The target was 2-dehydro-3-deoxyphosphogluconate aldolase from an Actinomycetes bacterium, an enzyme of the Entner–Doudoroff pathway. The site lay mainly on loops and helices, where exposed methionine, phenylalanine and proline side chains mingled with polar and charged groups.

Target sequence: MTTLTVDESLGKAVSELPIVTIVRELGDPARALAVVAALRDGGATAIEVTTNTAEWQAAVTRAVEMGFAAVGVGTVMTMAHVREAHDCGASFVVSPGFDEAIVKDALARGMDVLPGAMTPTEICSALGAGARRVKLFPAGTLGLTYFGALRAPFNGVEFVPTGGISPQNAVSWLRAGSWAIGMSGSLTSGTPQEIELRMRELRVSVLAEWKDIS

Starting minibinder, 91 residues: DDDDDDDEEEEEILFEIIEELAIRAKFMIKNPRGAQEIKEFIEVMKILAEELEKRSKDSPRNKKKIEELKKALKELEKKYEEVKKEEEENQ

This is the structural model for those sequences.
Amino acid sequence: MTTLTVDESLGKAVSELPIVTIVRELGDPARALAVVAALRDGGATAIEVTTNTAEWQAAVTRAVEMGFAAVGVGTVMTMAHVREAHDCGASFVVSPGFDEAIVKDALARGMDVLPGAMTPTEICSALGAGARRVKLFPAGTLGLTYFGALRAPFNGVEFVPTGGISPQNAVSWLRAGSWAIGMSGSLTSGTPQEIELRMRELRVSVLAEWKDIS
Amino acid sequence: DDDDDDDEEEEEILFEIIEELAIRAKFMIKNPRGAQEIKEFIEVMKILAEELEKRSKDSPRNKKKIEELKKALKELEKKYEEVKKEEEENQ
């Protein structure tokens, strides 16, 4: 059962910059590490490393060492993934969908948890198991109208739309009521130097708008 | 003109979406909670697969990934029928 406290690192990271940066690098562990560094150097505060990233545990450990305010693990599909994420120093986990055992195990370890949900039933199930936040995926393909309709009966639920969100549409998704947004390939493509600059520019543009939104 | 970078960026974005949706479908197959949840998920996933297929017609790699997604959806439809039948037998 959930203890008295859940790690507040993700909430703190999001309050500074409402972007969860996502590393999904399937083939080259050296590339994954370079992307982690470029995101941090560009001013990212929250990072999620997926379990299908090559040598993902090393990337998580590196992100913790680099001082991200929140480090999490995505594509969490088993309780073993939750344990491994915890052991690497991650403070939150993200699952592709709802699994009650994953949600409850993460909470029992004091970790934050973001189950994936794209239907009302999935949201209800996630909330019933104790999750405060849900990942809406794929946000860009579902669209802002779908997000608005889905969100309406769930006032107070903290949504993290992810998938098809880019530097160009980030502010629109935040204005639509996102608690934070998730961003992966649109942010993490190209050279590390390009990633760092893109992240820096994104941070500036989002912060210019975010205080007026929130 | 020189808009090739935009097309390549969109193709990569779509690739990530399609691949994660396949993972999501496999997750549902292995972790079903009930027929209602599976049915709602399938309905949304079919709409998404059709949209992604239209946007991916010029990408052989993404087309291949969409076929994998469609295969996972067929497996999920079978799972739906199994779960639905079990629920009806337990009523």
């Amino acid at each position: 059962m959930t203890t008295l406290t859940v790690d507040e690192s993700l909430g703190k990271a999001v309050s500074e910059l409402p972007i969860v940066t996502i590393v999904r690098e399937l083939g080259d562990p050296a590339r994954a590490l370079a992307v982690v560094a470029a995101l941090r150097d560009g001013g990212a505060t929250a990072i999620e490393v997926t379990t299908n990233t090559a040598e993902w545990q090393a990337a998580v450990t590196r992100a913790v060492e680099m001082g991200f305010a929140a480090v999490g693990v995505g594509t969490v599909m088993t309780m073993a993934h939750v344990r491994e994420a915890h052991d690497c120093g991650a403070s939150f986990v993200v699952s592709p969908g709802f699994d009650e055992a994953i949600v409850k195990d993460a909470l029992a370890r004091g970790m934050d948890v973001l189950p994936g949900a794209m239907t009302p039933t999935e949201i209800c199930s996630a909330l019933g198991a104790g999750a405060r936040r849900v990942k809406l995926f794929p946000a860009g393909t579902l669209g802002l109208t779908y997000f608005g309709a889905l969100r309406a009966p769930f006032n107070g639920v903290e949504f993290v739309p992810t998938g098809g969100i880019s530097p160009q549409n980030a502010v629109s998704w935040l204005r639509a009521g996102s608690w934070a947004i998730g961003m992966s390939g649109s942010l993490t493509s190209g050279t590390p130097q390009e990633i760092e600059l893109r992240m820096r520019e994104l941070r500036v543009s989002v912060l210019a708008e975010w205080k007026d939104i929130s | 003109d020189d808009d090739d970078d935009d097309d390549e960026e969109e193709e990569e974005i779509l690739f990530e979406i399609i691949e994660e949706l396949a993972i999501r479908a496999k997750f549902m197959i292995k972790n079903p909670r009930g027929a209602q949840e599976i049915k709602e998920f399938i309905e949304v996933m079919k709409i998404l697969a059709e949209e992604l297929e239209k946007r991916s017609k010029d990408s052989p790699r993404n087309k291949k990934k969409i076929e994998e997604l469609k295969k996972a959806l067929k497996e999920l439809e079978k799972k739906y029928e199994e779960v639905k039948k079990e629920e009806e037998e337990n009523q």

The binder's first helix ran across target Pro96, Phe137 and Pro138, while its second lay against target Met118, Thr121 and Thr141. All structures and binding outcomes were computed predictions rather than measurements. Each candidate was built from, and compared with, the best design so far, called the incumbent.

The substitution E37L was predicted to impair binding. Binder Glu37, in the second helix, rested against target Thr121 and Glu122, close to the latter's negative charge. Leucine kept both contacts and removed the apparent repulsion, but binder Phe27 and Arg33 lost touch with target Phe98, which may have outweighed any relief.

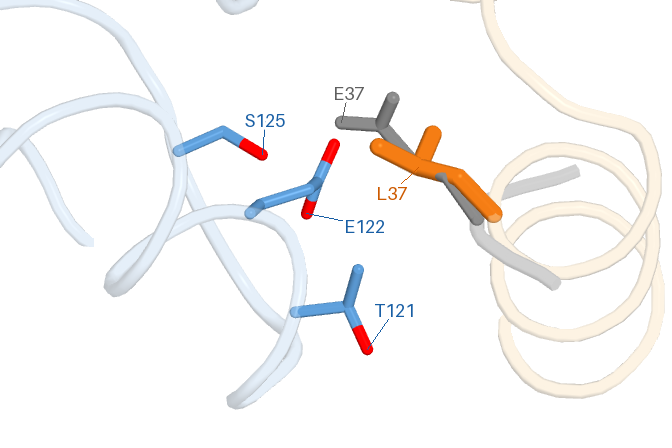
E37L near target Thr121, Glu122 and Ser125, with the old side chain gray, the new one orange and target residues blue. In every panel, a dashed line is a polar contact in that particular model; the description keeps to bonds found in a majority of the models.

I17M came out behind in the prediction. In the first helix, binder Ile17 fitted against target Phe137, Pro138 and Gly163. Methionine lost the proline contact, and although binder Glu16 gained a salt bridge to target Arg24, the branched isoleucine seemed the better fit.

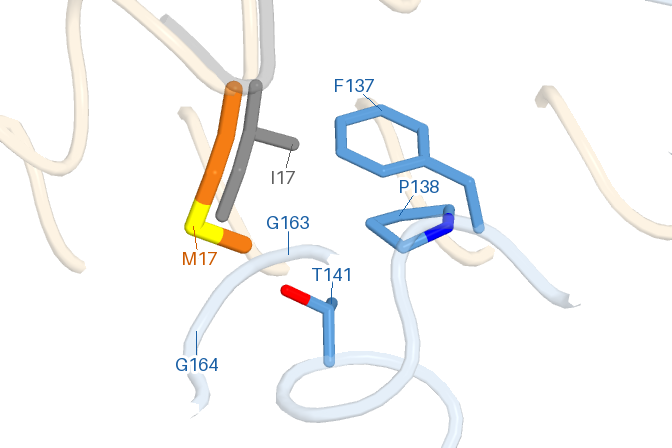
I17M beside target Phe137, Pro138 and Gly163.

For E19L+N31Q+E40K, the predicted effect was strongly negative. Binder Glu19 had formed a salt bridge with target Arg24, binder Glu40 had hydrogen-bonded to target Thr119 and Thr121, and the binder's loop residue Asn31 had only grazed target Asp99. The candidate could not be placed reliably, so loss of the two carboxylates was only a plausible cause.

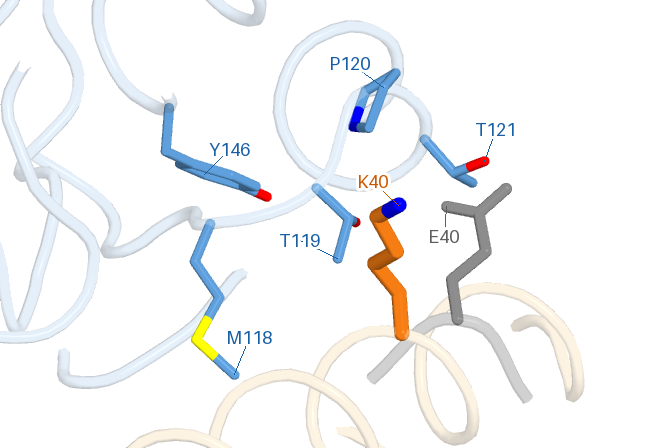
E40K laid onto the incumbent's pose, near target Thr119, Pro120 and Thr121.

E20W was predicted to be deleterious. Binder Glu20, in the first helix, paired with target Lys135 and leaned on target Phe137. Tryptophan retained the latter contact and reached target Thr50 and Thr75, but the extra packing apparently did not repay the lost salt bridge.

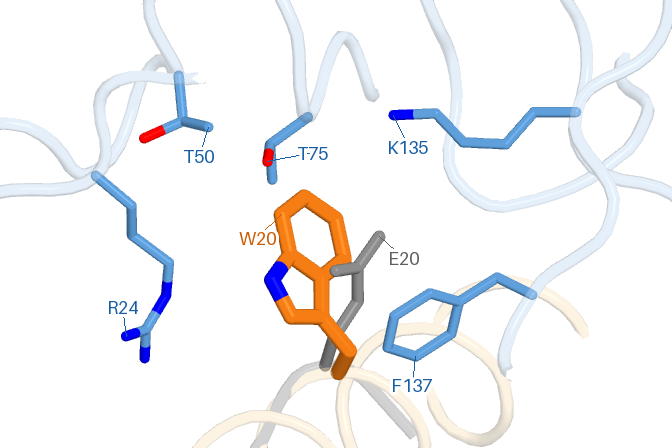
E20W among target Thr50, Thr75, Lys135 and Phe137.

I13H+L21Y+F41N was predicted to diminish binding. Binder position 13 traded target Ser186 for Gly164, binder Tyr21 added contact with target Met118, and binder Asn41 stayed on that methionine while hydrogen-bonding to target Glu122. Neighboring contacts disappeared, including that between binder Ile17 and target Phe137, but no single substitution could be blamed.

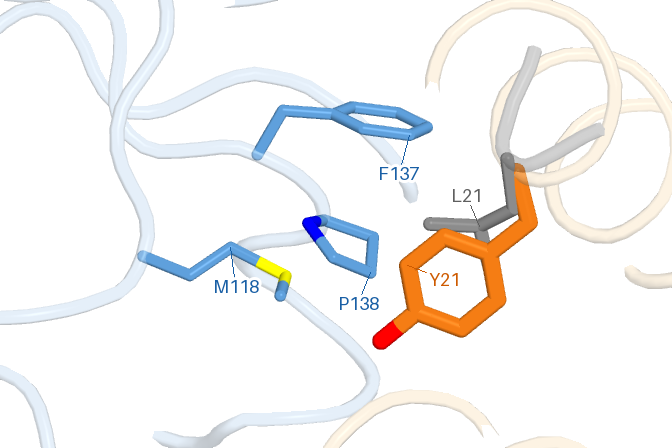
L21Y beside target Met118, Phe137 and Pro138.

F27N+E37Y+E40Y fell far behind in the prediction, and its placement was uncertain. Binder Phe27 had covered a broad target patch comprising Met77, Pro96 through Asp99, and Ile102, which a small, polar asparagine would struggle to span. The tyrosines also put bulky rings where binder Glu37 and Glu40 had met the surface around target Thr121. Any of these changes could have contributed.

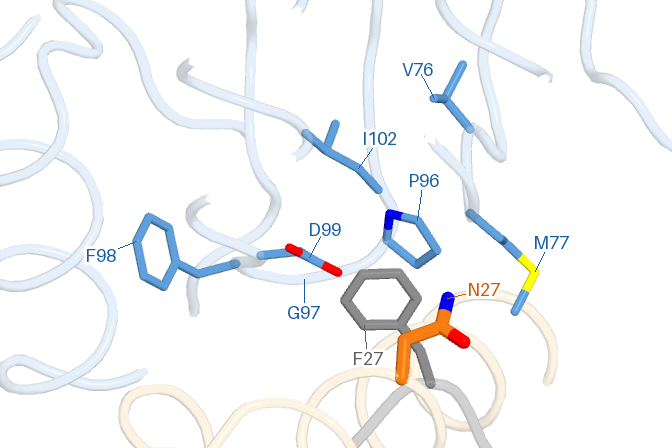
F27N superimposed on the incumbent's pose, near target Met77, Pro96, Phe98 and Ile102.

The predicted effect of F15D+I17P+I23Y was negative. Binder position 15 made no lasting target contact in either form. Binder Tyr23 gained a hydrogen bond to target Asn52 but gave up isoleucine's packing against target Met77 and Pro96. Binder Pro17 scarcely reached target Phe137 and, lacking a backbone amide hydrogen, may also have strained the first helix.

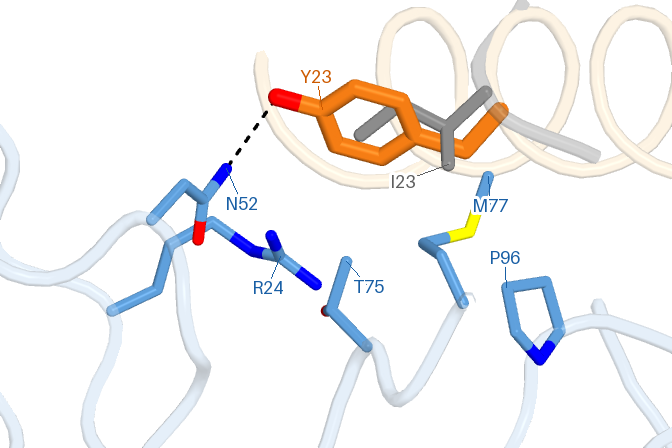
I23Y among target Asn52, Thr75, Met77 and Pro96.

I13Y+E40R+E51S was predicted to impair binding severely. Binder Tyr13 found a hydrogen bond to target Thr141, while serine at binder position 51 lost contact with that threonine. Binder Arg40 kept none of glutamate's hydrogen bonds to target Thr119 and Thr121. Each candidate lacking binder Glu40 had thus fared very poorly, suggesting a need for an acceptor there, although none had changed it alone.

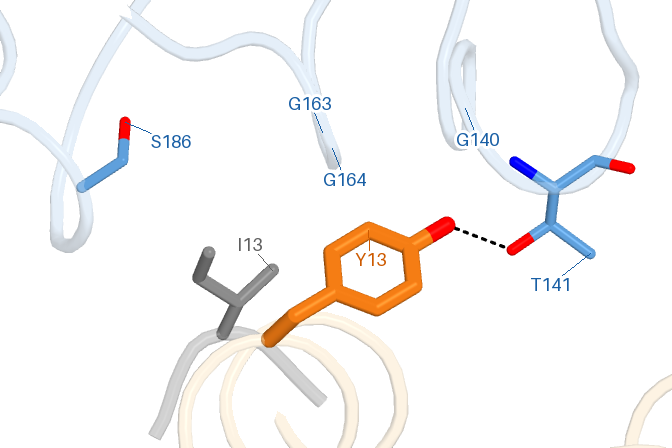
I13Y near target Thr141, Gly164 and Ser186.

I17R was predicted to be deleterious. Arginine abandoned isoleucine's nonpolar contacts and merely brushed target Gly140 and Thr141. Binder Glu16 lost its hydrogen bonds to target Ser184 and Gly185, and binder Glu20 its salt bridge to target Lys135. The long, charged side chain apparently disturbed its neighbors as well as fitting poorly itself.

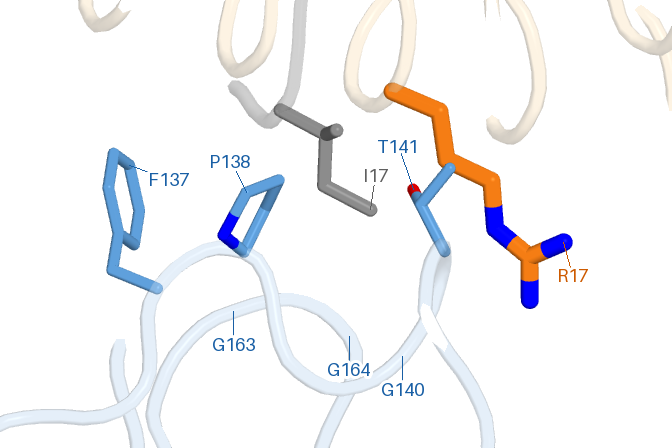
I17R near target Phe137, Pro138, Gly140 and Thr141.

I13V was predicted to be neutral and was not retained. Binder Ile13 had rested on target Ser186, whereas the shorter valine only skimmed target Gly164. The original contact therefore seemed to contribute little.

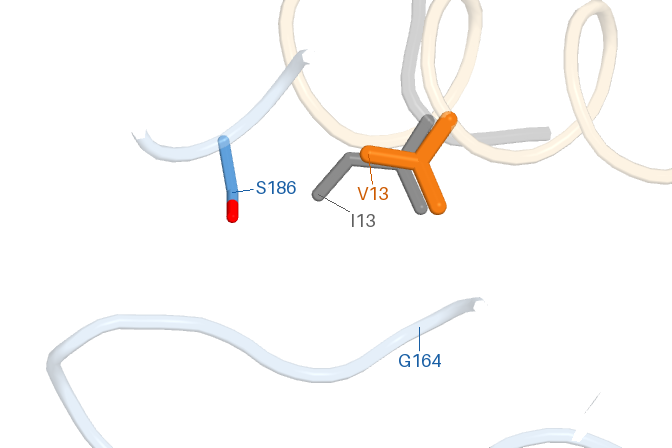
I13V with target Gly164 and Ser186.

E16D came out behind in the prediction. Binder Asp16 preserved the hydrogen bonds to target Ser184 and the Gly185 backbone, and even added a salt bridge to target Arg24. Elsewhere, binder Glu37 lost its packing against target Glu122. These contacts did not readily explain the result.

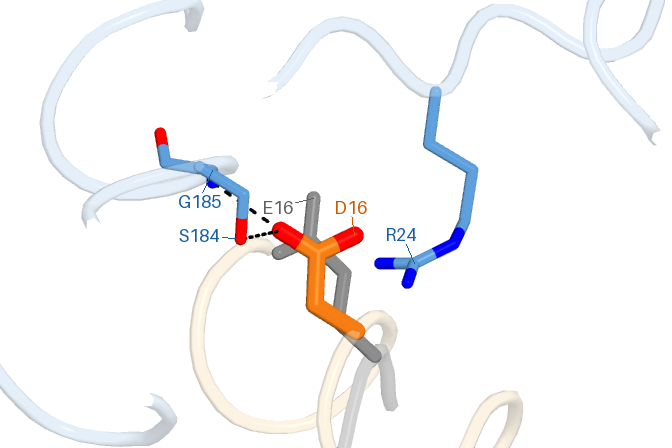
E16D beside target Arg24, Ser184 and Gly185.

E16L+R24I+V44E was predicted to diminish binding greatly, and no dependable pose emerged. Binder Arg24 had hydrogen-bonded to the backbone of target Pro96 and paired with target Glu122. Isoleucine could do neither, nor could leucine supply the hydrogen bonds of binder Glu16. V44E also introduced a charge where valine had met target Met118. The individual costs could not be separated.

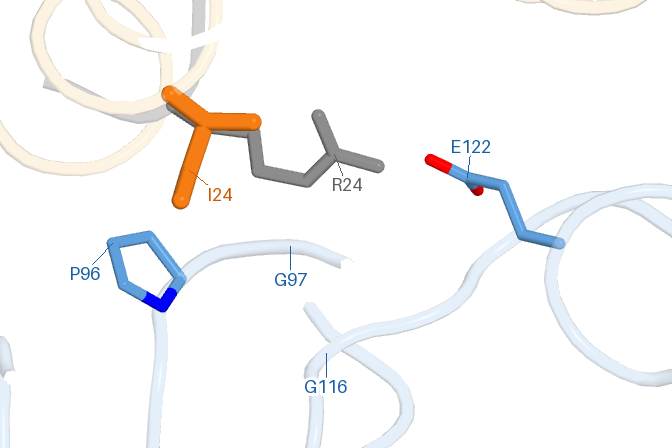
R24I laid onto the incumbent's pose, near target Pro96, Gly97 and Glu122.

L48V was predicted to improve binding and became the incumbent. In the second helix, binder Leu48 had touched target Met118, Pro138, Thr141 and Leu142; valine kept all but the methionine. No new contact accounted for the gain, though the smaller side chain may have let the helix settle more comfortably.

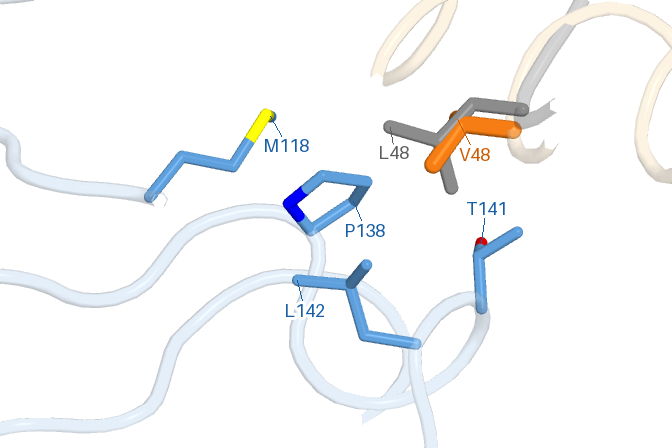
L48V among target Met118, Pro138, Thr141 and Leu142.

Added to this incumbent, L21F had a negative predicted effect. Like leucine, binder Phe21 lay against target Phe137 and Pro138, but it also reached target Met118, which lost its contact with binder Met45. The ring and the binder's methionine may have competed for space.

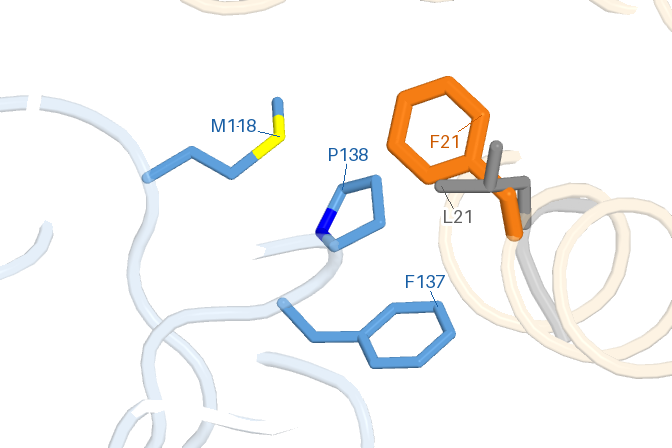
L21F beside target Met118, Phe137 and Pro138.

R24K came out level in the prediction, leaving the incumbent in place. Binder Lys24 kept the packing and backbone hydrogen bond with target Pro96, exchanged target Gly97 for Met118, and lost the salt bridge to target Glu122. That ion pair thus appeared replaceable.

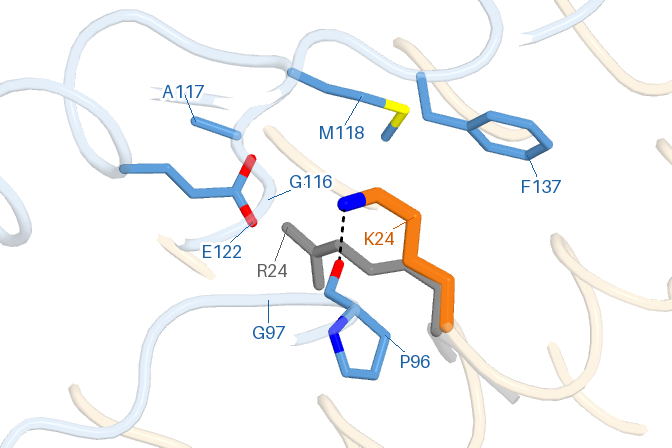
R24K near target Pro96, Gly97, Met118 and Glu122.

L21F+M45G+E51K was predicted to boost binding, and all three substitutions joined L48V in the incumbent. Binder Phe21 again reached target Met118, which binder Gly45 now hardly touched. Binder Lys51 kept glutamate's packing against target Thr141 and added a hydrogen bond to its backbone, while binder Met28 gained contact with target Glu122. Since L21F alone had been unfavorable, its companions made the difference: glycine may have cleared room for the ring, lysine may have helped independently, or both.

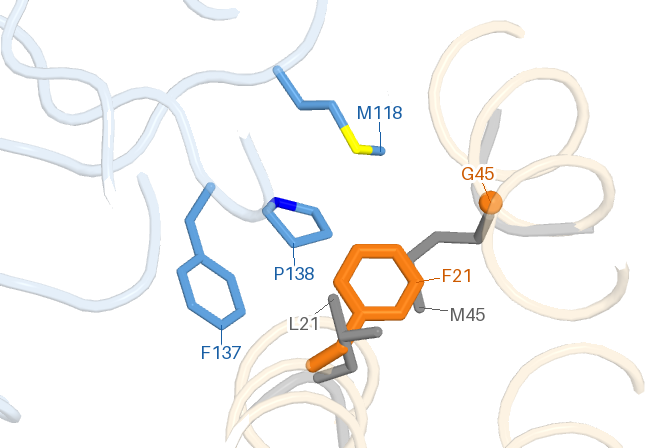
L21F+M45G beside target Met118, Phe137 and Pro138.

E9Y+E12M+R24M was predicted to be neutral and was not adopted. From previously peripheral positions, binder Tyr9 hydrogen-bonded to the backbone of target Ser186, and binder Met12 touched target Ser189. Binder Met24 lay against target Pro96 and Phe137 without arginine's polar bonds. Gains and losses may have cancelled, or each may have been small.

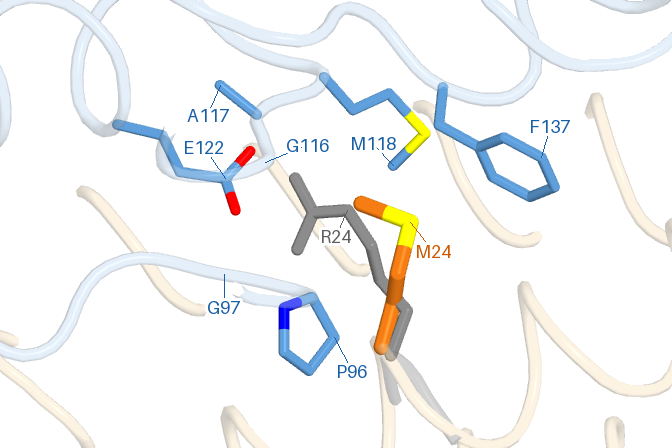
R24M near target Pro96, Glu122 and Phe137.

The best design overall carried L21F+M45G+L48V+E51K and came out far ahead of the starting binder in the prediction, with a confidently modeled interface.

Final sequence: DDDDDDDEEEEEILFEIIEEFAIRAKFMIKNPRGAQEIKEFIEVGKIVAEKLEKRSKDSPRNKKKIEELKKALKELEKKYEEVKKEEEENQ

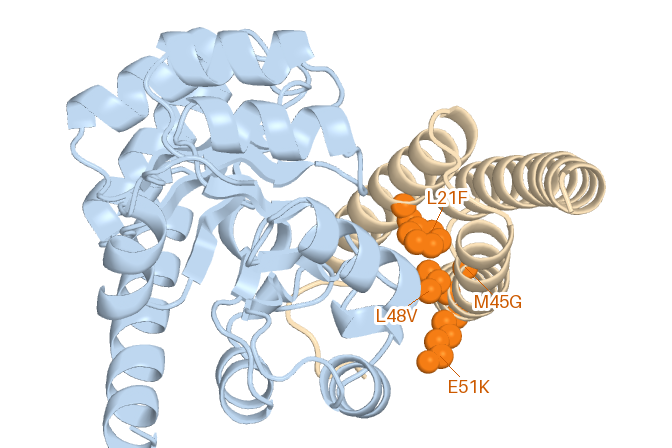
The final complex, with the target pale blue, the binder pale orange and the substituted side chains as orange spheres.

Taken together, the predictions favored a nonpolar center supported by well-placed glutamates. On the binder's first helix, Ile17 outperformed methionine and arginine against target Phe137 and Pro138, while binder Ile23 and Phe27 covered target Met77 and Pro96. Glutamate was preferred at binder position 16, facing target Ser184 and Gly185, and at position 20, facing target Lys135. Binder Glu19, paired with target Arg24, and especially binder Glu40, bonded to target Thr119 and Thr121, also seemed worth keeping, although they, like binder Ile23 and Phe27, were changed only in combinations.

Around target Met118 and Thr141, the predictions favored a compact valine at binder position 48, and rewarded binder Phe21 only in the company of Gly45 and Lys51. Binder positions 13 and 24 tolerated conservative changes. The changes to avoid, by these predictions, were trading the binder's bonded glutamates for hydrophobic or positive side chains, placing charge or proline in the nonpolar center, and adding bulk without room for it.